# Exploring a minibinder for a DUF4375 domain-containing protein

The target is a DUF4375 domain-containing protein.

Target sequence: MGLDNVAVQWPATGRFYDPVAPAEFVDFAELADEPQTAAPTAALAGHIARTGTVRATAYTEVVDLLLGLSGVLYATEAAEEDEDPVIDPDGCAWIAGGLEKFVDGHAKHGDIITFDTIAELLREALADARLADQQLRWLEQRLDALRDDSGGAPQWSFPLSEFGVLARFYRRCADRGFAVYAES

Starting minibinder: GRRLFRLLSKALYRHRKGEDIRDVADDLLKKKNLTDYDRATFRALRAAGEATDDPKEITEKIKQMMFLALMQ

Predicted starting complex, target first:
Amino acid sequence: MGLDNVAVQWPATGRFYDPVAPAEFVDFAELADEPQTAAPTAALAGHIARTGTVRATAYTEVVDLLLGLSGVLYATEAAEEDEDPVIDPDGCAWIAGGLEKFVDGHAKHGDIITFDTIAELLREALADARLADQQLRWLEQRLDALRDDSGGAPQWSFPLSEFGVLARFYRRCADRGFAVYAES
Amino acid sequence: GRRLFRLLSKALYRHRKGEDIRDVADDLLKKKNLTDYDRATFRALRAAGEATDDPKEITEKIKQMMFLALMQ
Repeated sequence: MGLDNVAVQWPATGRFYDPVAPAEFVDFAELADEPQTAAPTAALAGHIARTGTVRATAYTEVVDLLLGLSGVLYATEAAEEDEDPVIDPDGCAWIAGGLEKFVDGHAKHGDIITFDTIAELLREALADARLADQQLRWLEQRLDALRDDSGGAPQWSFPLSEFGVLARFYRRCADRGFAVYAES
Repeated sequence: GRRLFRLLSKALYRHRKGEDIRDVADDLLKKKNLTDYDRATFRALRAAGEATDDPKEITEKIKQMMFLALMQ
């Protein structure tokens, strides 16, 4: 569902984007090697260190909703008809800022954001949206269905540190003048 | 769909940073490959900015539109 996000040189020369040398991200290996790092976070950081690429991650719709309501631009939009699916360095700075704010704002919940915490955060984020009673019932039915379906499986819980690693990736790209290309 | 949701999430962020939501909506209406629903949503967002200066009312509207774009 998602696309791999590859750090690329900016601006492009010709019609191709040259990948950034993974050496620009070698320090991400330190996070991957820390014994307290959650396994998905370590995998993400390690892959970045080896390849300069954020591997695609599929989140449940409720996690996507929470991220969006928090104002986090997380993924490159699908290519428009005559535009490449690329985020320039200013866009990377914008994404990094949103992710940094999201991580800082939710650090109090610990690293693993559980389903119950996600549900609480969604209700809080939507409290000022003045949803109709029917929409609120639909939300609660969806949350109940996900809870029943999960059996505690981690697909709708996530380590906050993954977003910390993503923030560092986009911040690095912004600071170094790299872009991010969504590879299909 | 997910594209509309992501565009509205960016609009929410720009609004929080102090950008005029009418200008944000005008930028969104310039994007290619918008559906009729996308255009109607952005026109409604622009109209909301014409109707009120209250940032809380704008935030409410954007979040409502985001819910509809993704969860329905």

All structures and binding outcomes here are computed predictions, with no experimental measurements behind them.

## 1. Positions 9 and 33

Do S to H at position 9 and N to Y at position 33 make a stronger predicted binder than the starting design? No, a weaker one.

The binder's S9, in helix 1, rests against target G68 and hydrogen-bonds to its backbone, while its loop residue N33 only grazes target E81. Histidine may be too bulky so near the target's backbone, but the variant cannot be placed reliably, and either mutation could be responsible.

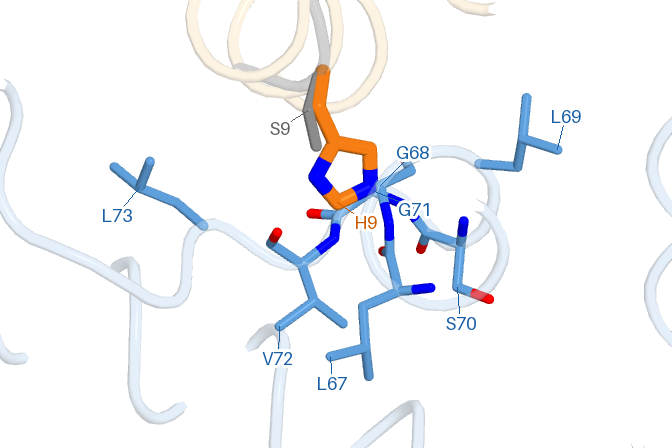
S to H at position 9, overlaid on the earlier pose near target G68 and L73, with the old side chain gray, the new one orange and target residues blue. These views use one predicted model apiece and draw its polar contacts as dashes; the description keeps to bonds found in a majority of the models.

## 2. Positions 7 and 66

Is a variant with L to H at position 7 and M to L at position 66 expected to be a poorer binder? Yes, so the starting design remains the current lead.

Binder L7 has no lasting target contact, whereas M66, in helix 4, lies against target G68 and L69. Branched leucine might fit there less easily than flexible methionine, although the uncertain pose and paired mutations leave the cause open.

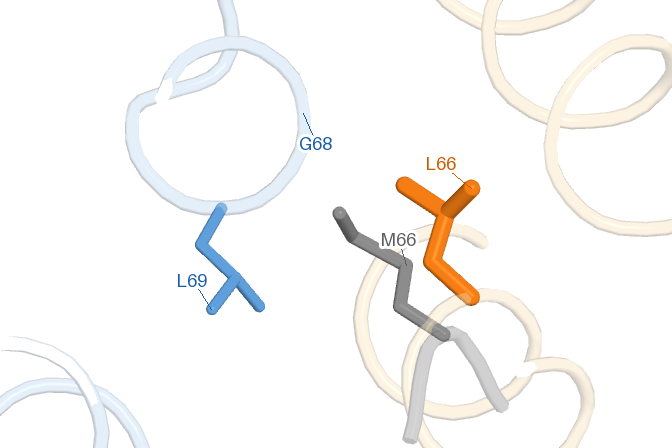
M to L at position 66, beside target G68 and L69.

## 3. Positions 63 and 64

What happens with K to R at position 63 and Q to I at position 64? Predicted binding is roughly unchanged, and neither mutation is kept.

Binder K63 touches target L69 and A129, hydrogen-bonds to the A125 backbone and forms a salt bridge with D128. Binder Q64 only skims the surface. Arginine preserves the positive charge, which may explain the tie, but the new contacts are unresolved.

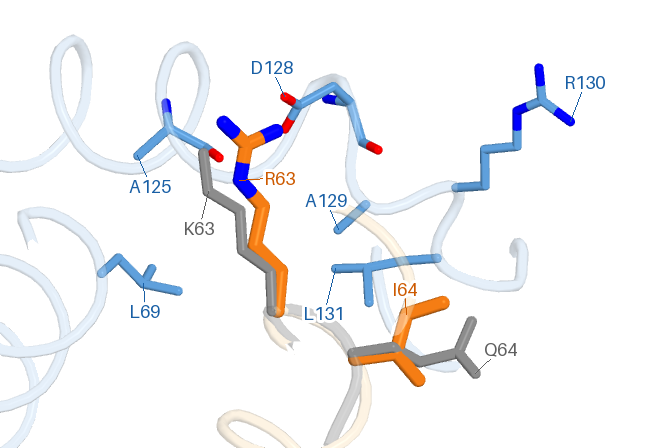
K to R at position 63 and Q to I at position 64, overlaid on the earlier pose near target A125, D128 and A129.

## 4. Positions 64 and 66

Do Q to E at position 64 and M to Y at position 66 strengthen modelled binding? No, it is equivalent, and the current lead stays.

Binder E64 makes no stable contact, and Y66 touches target G68 and L73 where methionine touched G68 and L69. The pose shifts: binder S9 lets go of target G68, while binder Y13 gains hydrogen bonds to target D88 and the G91 backbone. These gains and losses may cancel.

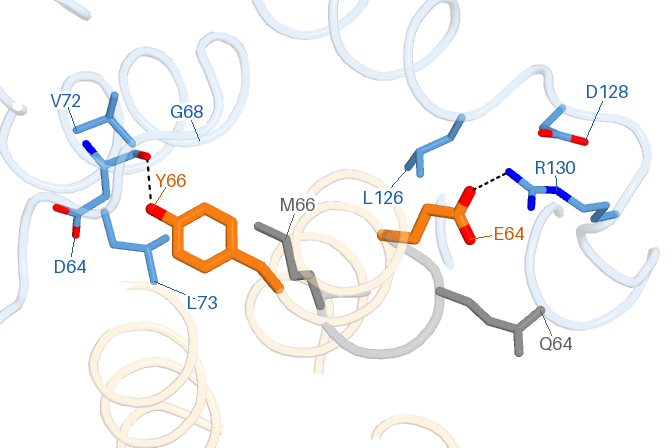
M to Y at position 66 and Q to E at position 64, with target G68, L73 and R130.

## 5. Positions 16 and 60

Do R to Y at position 16 and E to I at position 60 make a poorer binder? No, it is predicted to be better, and it becomes the current lead.

Binder R16 hydrogen-bonds to the backbone of target L69 and S70, whereas tyrosine only brushes S70 and W94. At position 60, isoleucine gives up a salt bridge with target R130 but still rests against A129 and R130. Removing a negative charge near target D128 may help, as may the nonpolar packing, though neither mutation is tested alone.

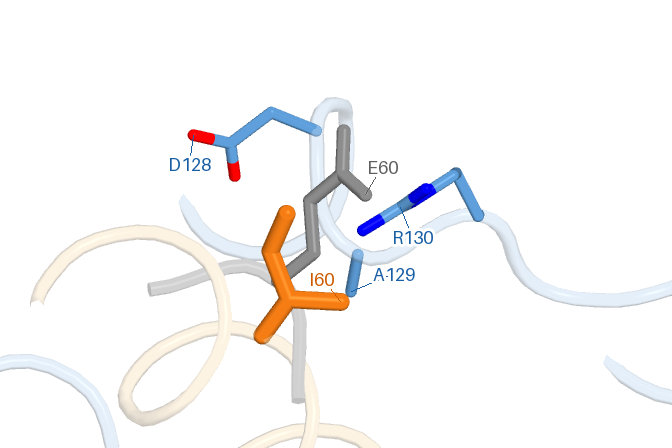
E to I at position 60, beside target D128, A129 and R130.

## 6. Position 13

What happens if we go with Y to M at position 13? Predicted binding gets weaker, and the mutation is dropped.

The binder's tyrosine lies against target G71 and W94. Methionine may fail to reproduce that fit, but there is no dependable pose to show what it does instead.

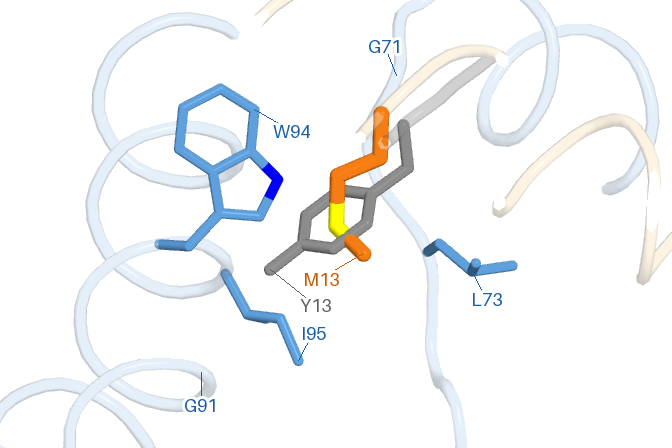
Y to M at position 13, near target G71 and W94.

## 7. Position 12

Is the variant with L to Q at position 12 a stronger binder? No, it is computed to be equivalent, so leucine stays.

Binder L12 touches target G71, while glutamine leans on target W94. Nearby, binder Y13 gains hydrogen bonds to target D88 and the G91 backbone, and binder S9 loses its packing against target G68. Position 12 seems able to accommodate a polar side chain.

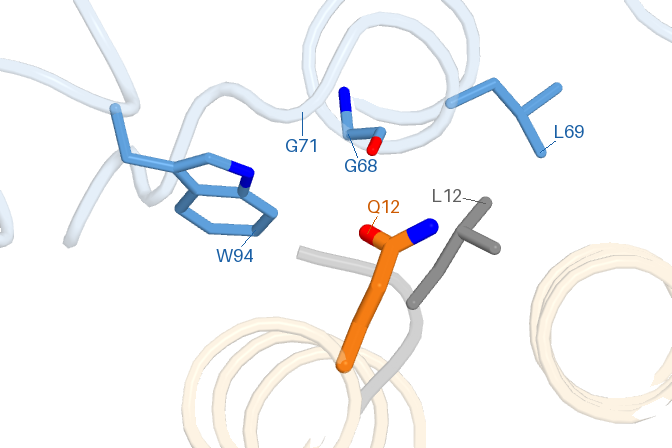
L to Q at position 12, with target G71 and W94.

## 8. Positions 9 and 67

Do S to G at position 9 and F to I at position 67 give a poorer binder? No, an equivalent one in the prediction, and the pair is not adopted.

Glycine loses serine's hold on target G68. Binder I67 retains phenylalanine's contacts with target L126, L131 and Q135 but not W138 or L139, and binder Q64 gains a hydrogen bond to the target's R130 backbone. A tie can mean either that both mutations are neutral or that they offset each other.

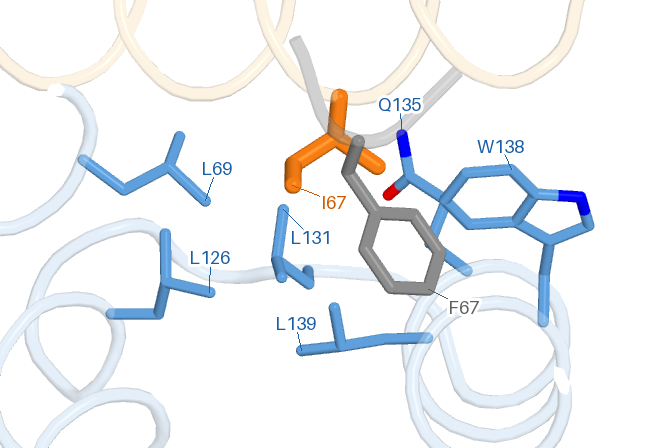
F to I at position 67, among target L126, L131, Q135 and W138.

## 9. Position 38

What does D to E at position 38 do to modelled binding? Very little, so the current lead stands.

Neither side chain makes a consistent target contact from this spot in the binder's helix 3, and the charge is conserved. Binder K31 and K32 lose packing against target E80 and E81 at no apparent cost.

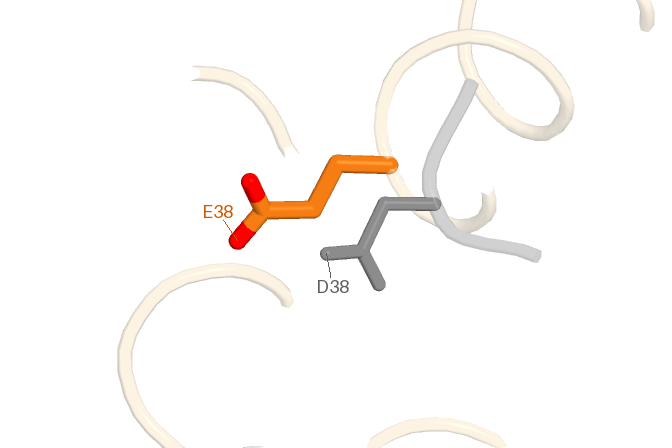
D to E at position 38, with no target residue close enough to draw.

## 10. Positions 60 and 68

Do I to V at position 60 and L to D at position 68 make a stronger binder? No, predicted binding is about the same, and neither is kept.

Valine, a smaller branched hydrophobe, still meets target A129 and R130. Aspartate, like leucine before it, scarcely reaches target Q135. The tie fits these largely unchanged contacts.

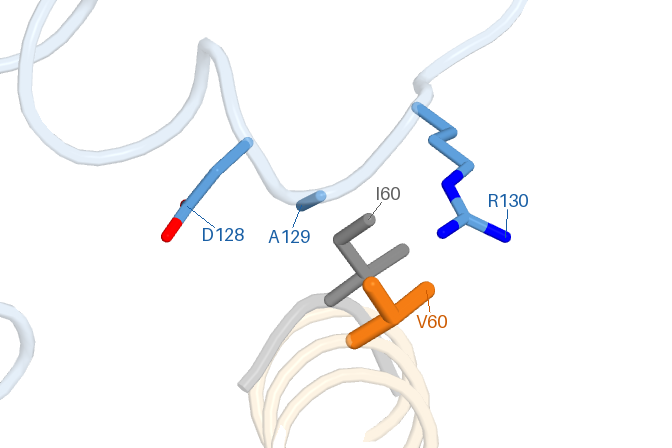
I to V at position 60, beside target A129 and R130.

## 11. Positions 9 and 17

Is binding expected to be poorer with S to W at position 9 and K to F at position 17? Yes, and both mutations are discarded.

In the current lead, K17 has no regular partner, while S9 sits snugly against target G68. The variant has no trustworthy pose. As in trial 1, crowding at position 9 is a plausible cause, but a second mutation again prevents a firm conclusion.

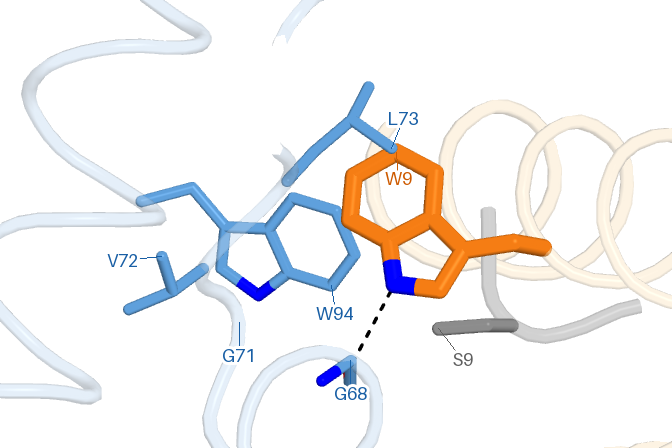
S to W at position 9, near target G68, G71 and L73.

## 12. Position 68

What happens with L to H at position 68? Computed binding is roughly unchanged, so leucine remains.

Histidine turns a glancing contact with target Q135 into a hydrogen bond. Elsewhere, binder R6 gains a hydrogen bond to the target's A78 backbone, and binder F67 loses touch with target L126. New hydrogen bonds need not pay off, since polar groups give up bonds to water to form them.

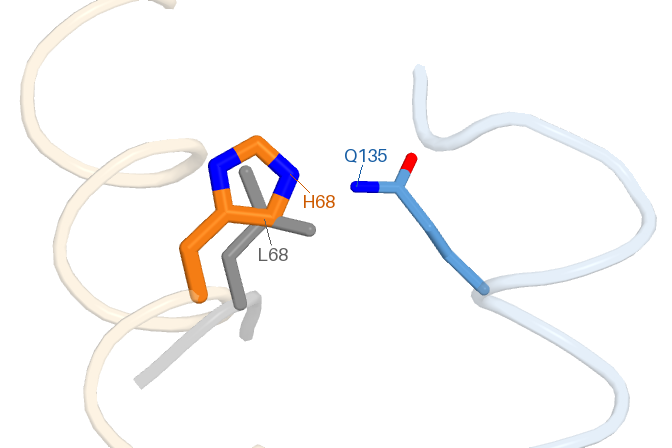
L to H at position 68, beside target Q135.

## 13. Position 67

Does F to I at position 67 alone make a stronger binder? Yes, it is predicted to be stronger and becomes the current lead.

Isoleucine keeps contact with target L126, L131, Q135 and W138, losing L139, and binder Q64 gains a hydrogen bond to the target's R130 backbone. The smaller hydrophobe may let helix 4 settle more comfortably. Since this mutation only ties when combined with glycine at position 9 in trial 8, binder S9 appears to be worth keeping.

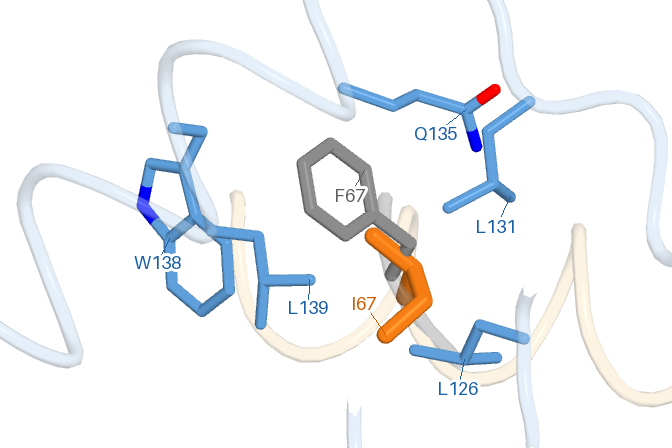
F to I at position 67, with target L126, L131, Q135, W138 and L139.

## 14. Positions 3 and 70

Do R to Y at position 3 and L to G at position 70 make a poorer binder? Yes, far poorer in the prediction, and neither is retained.

Tyrosine replaces arginine's salt bridge to target E80 with a hydrogen bond and packing. Binder L70 nestles against target L65 and W138, whereas glycine merely skims W138 and R142. Losing that hydrophobic side chain probably hurts, and glycine can loosen a helix, but the missing salt bridge may also matter.

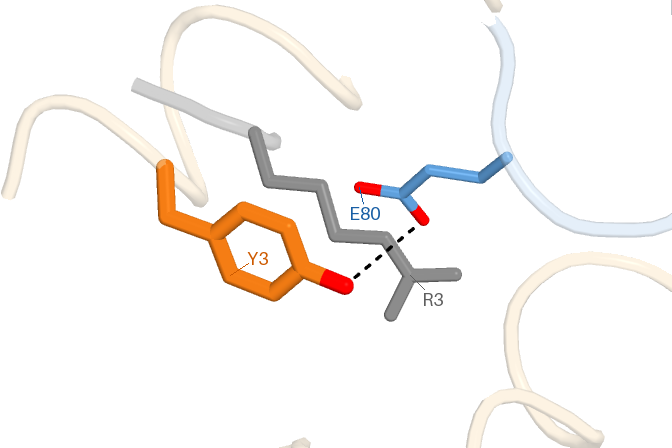
R to Y at position 3, beside target E80.

## 15. Position 71

What happens if we choose M to D at position 71? Modelled binding gets much weaker, so methionine stays.

Binder M71 stretches across target Q134, Q135 and W138. Aspartate touches only W138 among these, albeit with a hydrogen bond, and binder I67 loses contact with target Q135. A short, charged side chain seems a poor substitute for methionine's long nonpolar surface.

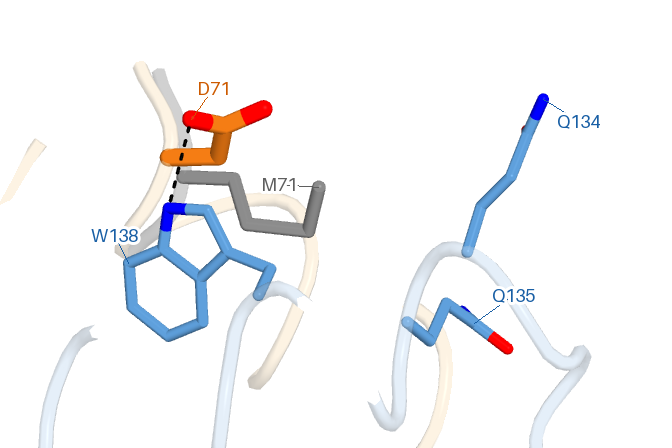
M to D at position 71, with target Q134, Q135 and W138.

## 16. Positions 13 and 71

Is binding stronger with Y to I at position 13 and M to H at position 71? No, it is predicted to be far weaker, and the current lead holds.

Isoleucine preserves tyrosine's contacts with target G71 and W94, though binder S9, L12 and M66 lose some packing. Histidine, like aspartate, hydrogen-bonds to target W138 while losing Q134 and Q135. That resemblance points toward position 71 without clearing position 13.

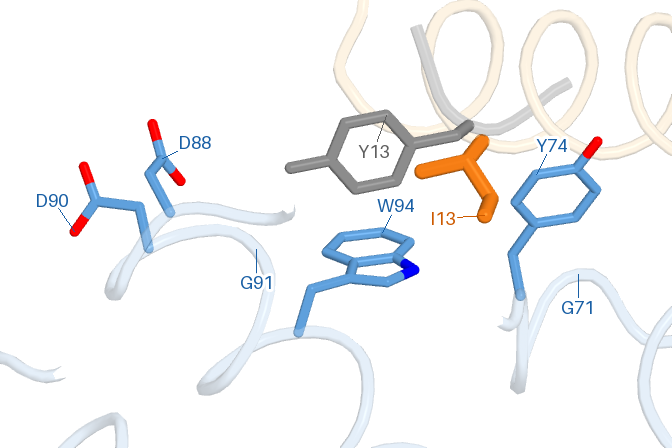
Y to I at position 13, near target G71 and W94.

## 17. Positions 13 and 68

Do Y to K at position 13 and L to N at position 68 give a poorer binder? No, a far better one by prediction, and it becomes the current lead.

Lysine still lies against target G71 and W94, and asparagine hydrogen-bonds to target Q135 where leucine simply rested on it. Binder S9 and K17 gain contacts with target L73 and W94 respectively, while binder L12 and M66 shed some packing.

Lysine's charge may suit the nearby target D88 and D90, although no salt bridge to them appears. The contacts do not fully explain so large a gain, and neither mutation can take sole credit.

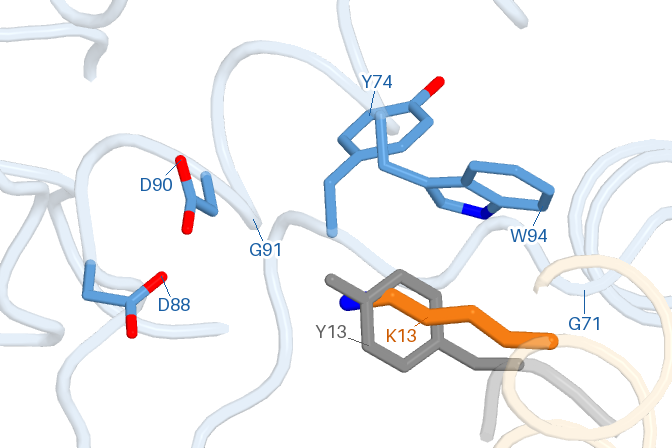
Y to K at position 13, with target G71, D88, D90 and W94.

## 18. Positions 13 and 66

What happens with K to Y at position 13 and M to R at position 66? Predicted binding falls sharply, and both mutations are rejected.

Tyrosine hydrogen-bonds to target D88 and the G91 backbone and touches L73, D90 and W94. Arginine trades methionine's packing against target L69 for a hydrogen bond to the G68 backbone, while binder S9 loses its hold on target G68 and L73. Arginine may displace the serine, or losing lysine may be costly, or both.

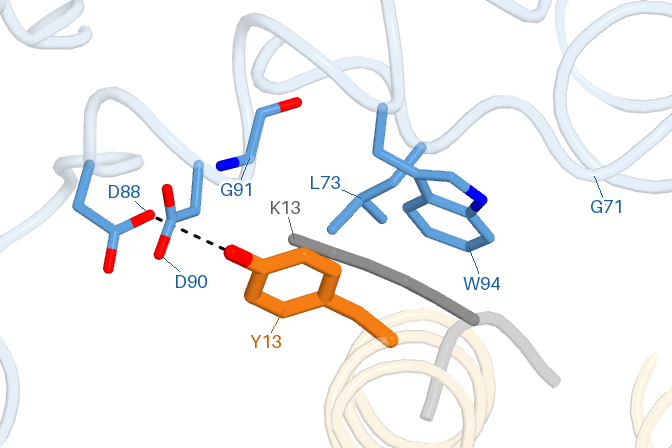
K to Y at position 13, among target L73, D88, D90, G91 and W94.

## The best design and what the predictions favor

The overall best is the variant from trial 17, predicted to bind far better than the start. It carries Y to K at position 13, R to Y at position 16, E to I at position 60, F to I at position 67 and L to N at position 68.

Final sequence: GRRLFRLLSKALKRHYKGEDIRDVADDLLKKKNLTDYDRATFRALRAAGEATDDPKEITIKIKQMMINALMQ

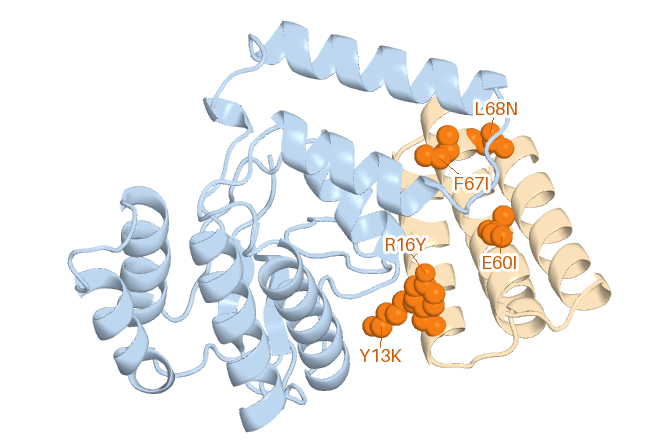
The whole final complex, with the target pale blue, the binder pale orange and side chains that differ from the start as orange spheres.

Helices 1 and 4 of the binder carry most of the confidently modelled interface. Along helix 4, the predictions favor nonpolar side chains: I67, L70 and M71 cover the target's L65, L126, Q135 and W138, and binder M66 meets target L69. Isoleucine is preferred to phenylalanine at 67, and either isoleucine or valine serves at 60. Binder K63, Q64 and N68 add hydrogen bonds, though these positions tolerate some substitution.

Along helix 1, they favor a small serine at 9 against the target's G68 backbone, with binder K13 and Y16 against target W94, bearing in mind that each of those two arrived with another mutation. Binder R3 and K31 supply positive charges for target E80 and E83.

The predictions argue most directly against aspartate at 71 and methionine at 13. Paired mutations also counsel against bulky residues or glycine at 9, arginine at 66, glycine at 70 and histidine at 71. Above all, they favor preserving the nonpolar packing around target W138, where an added hydrogen bond does not make up for its loss.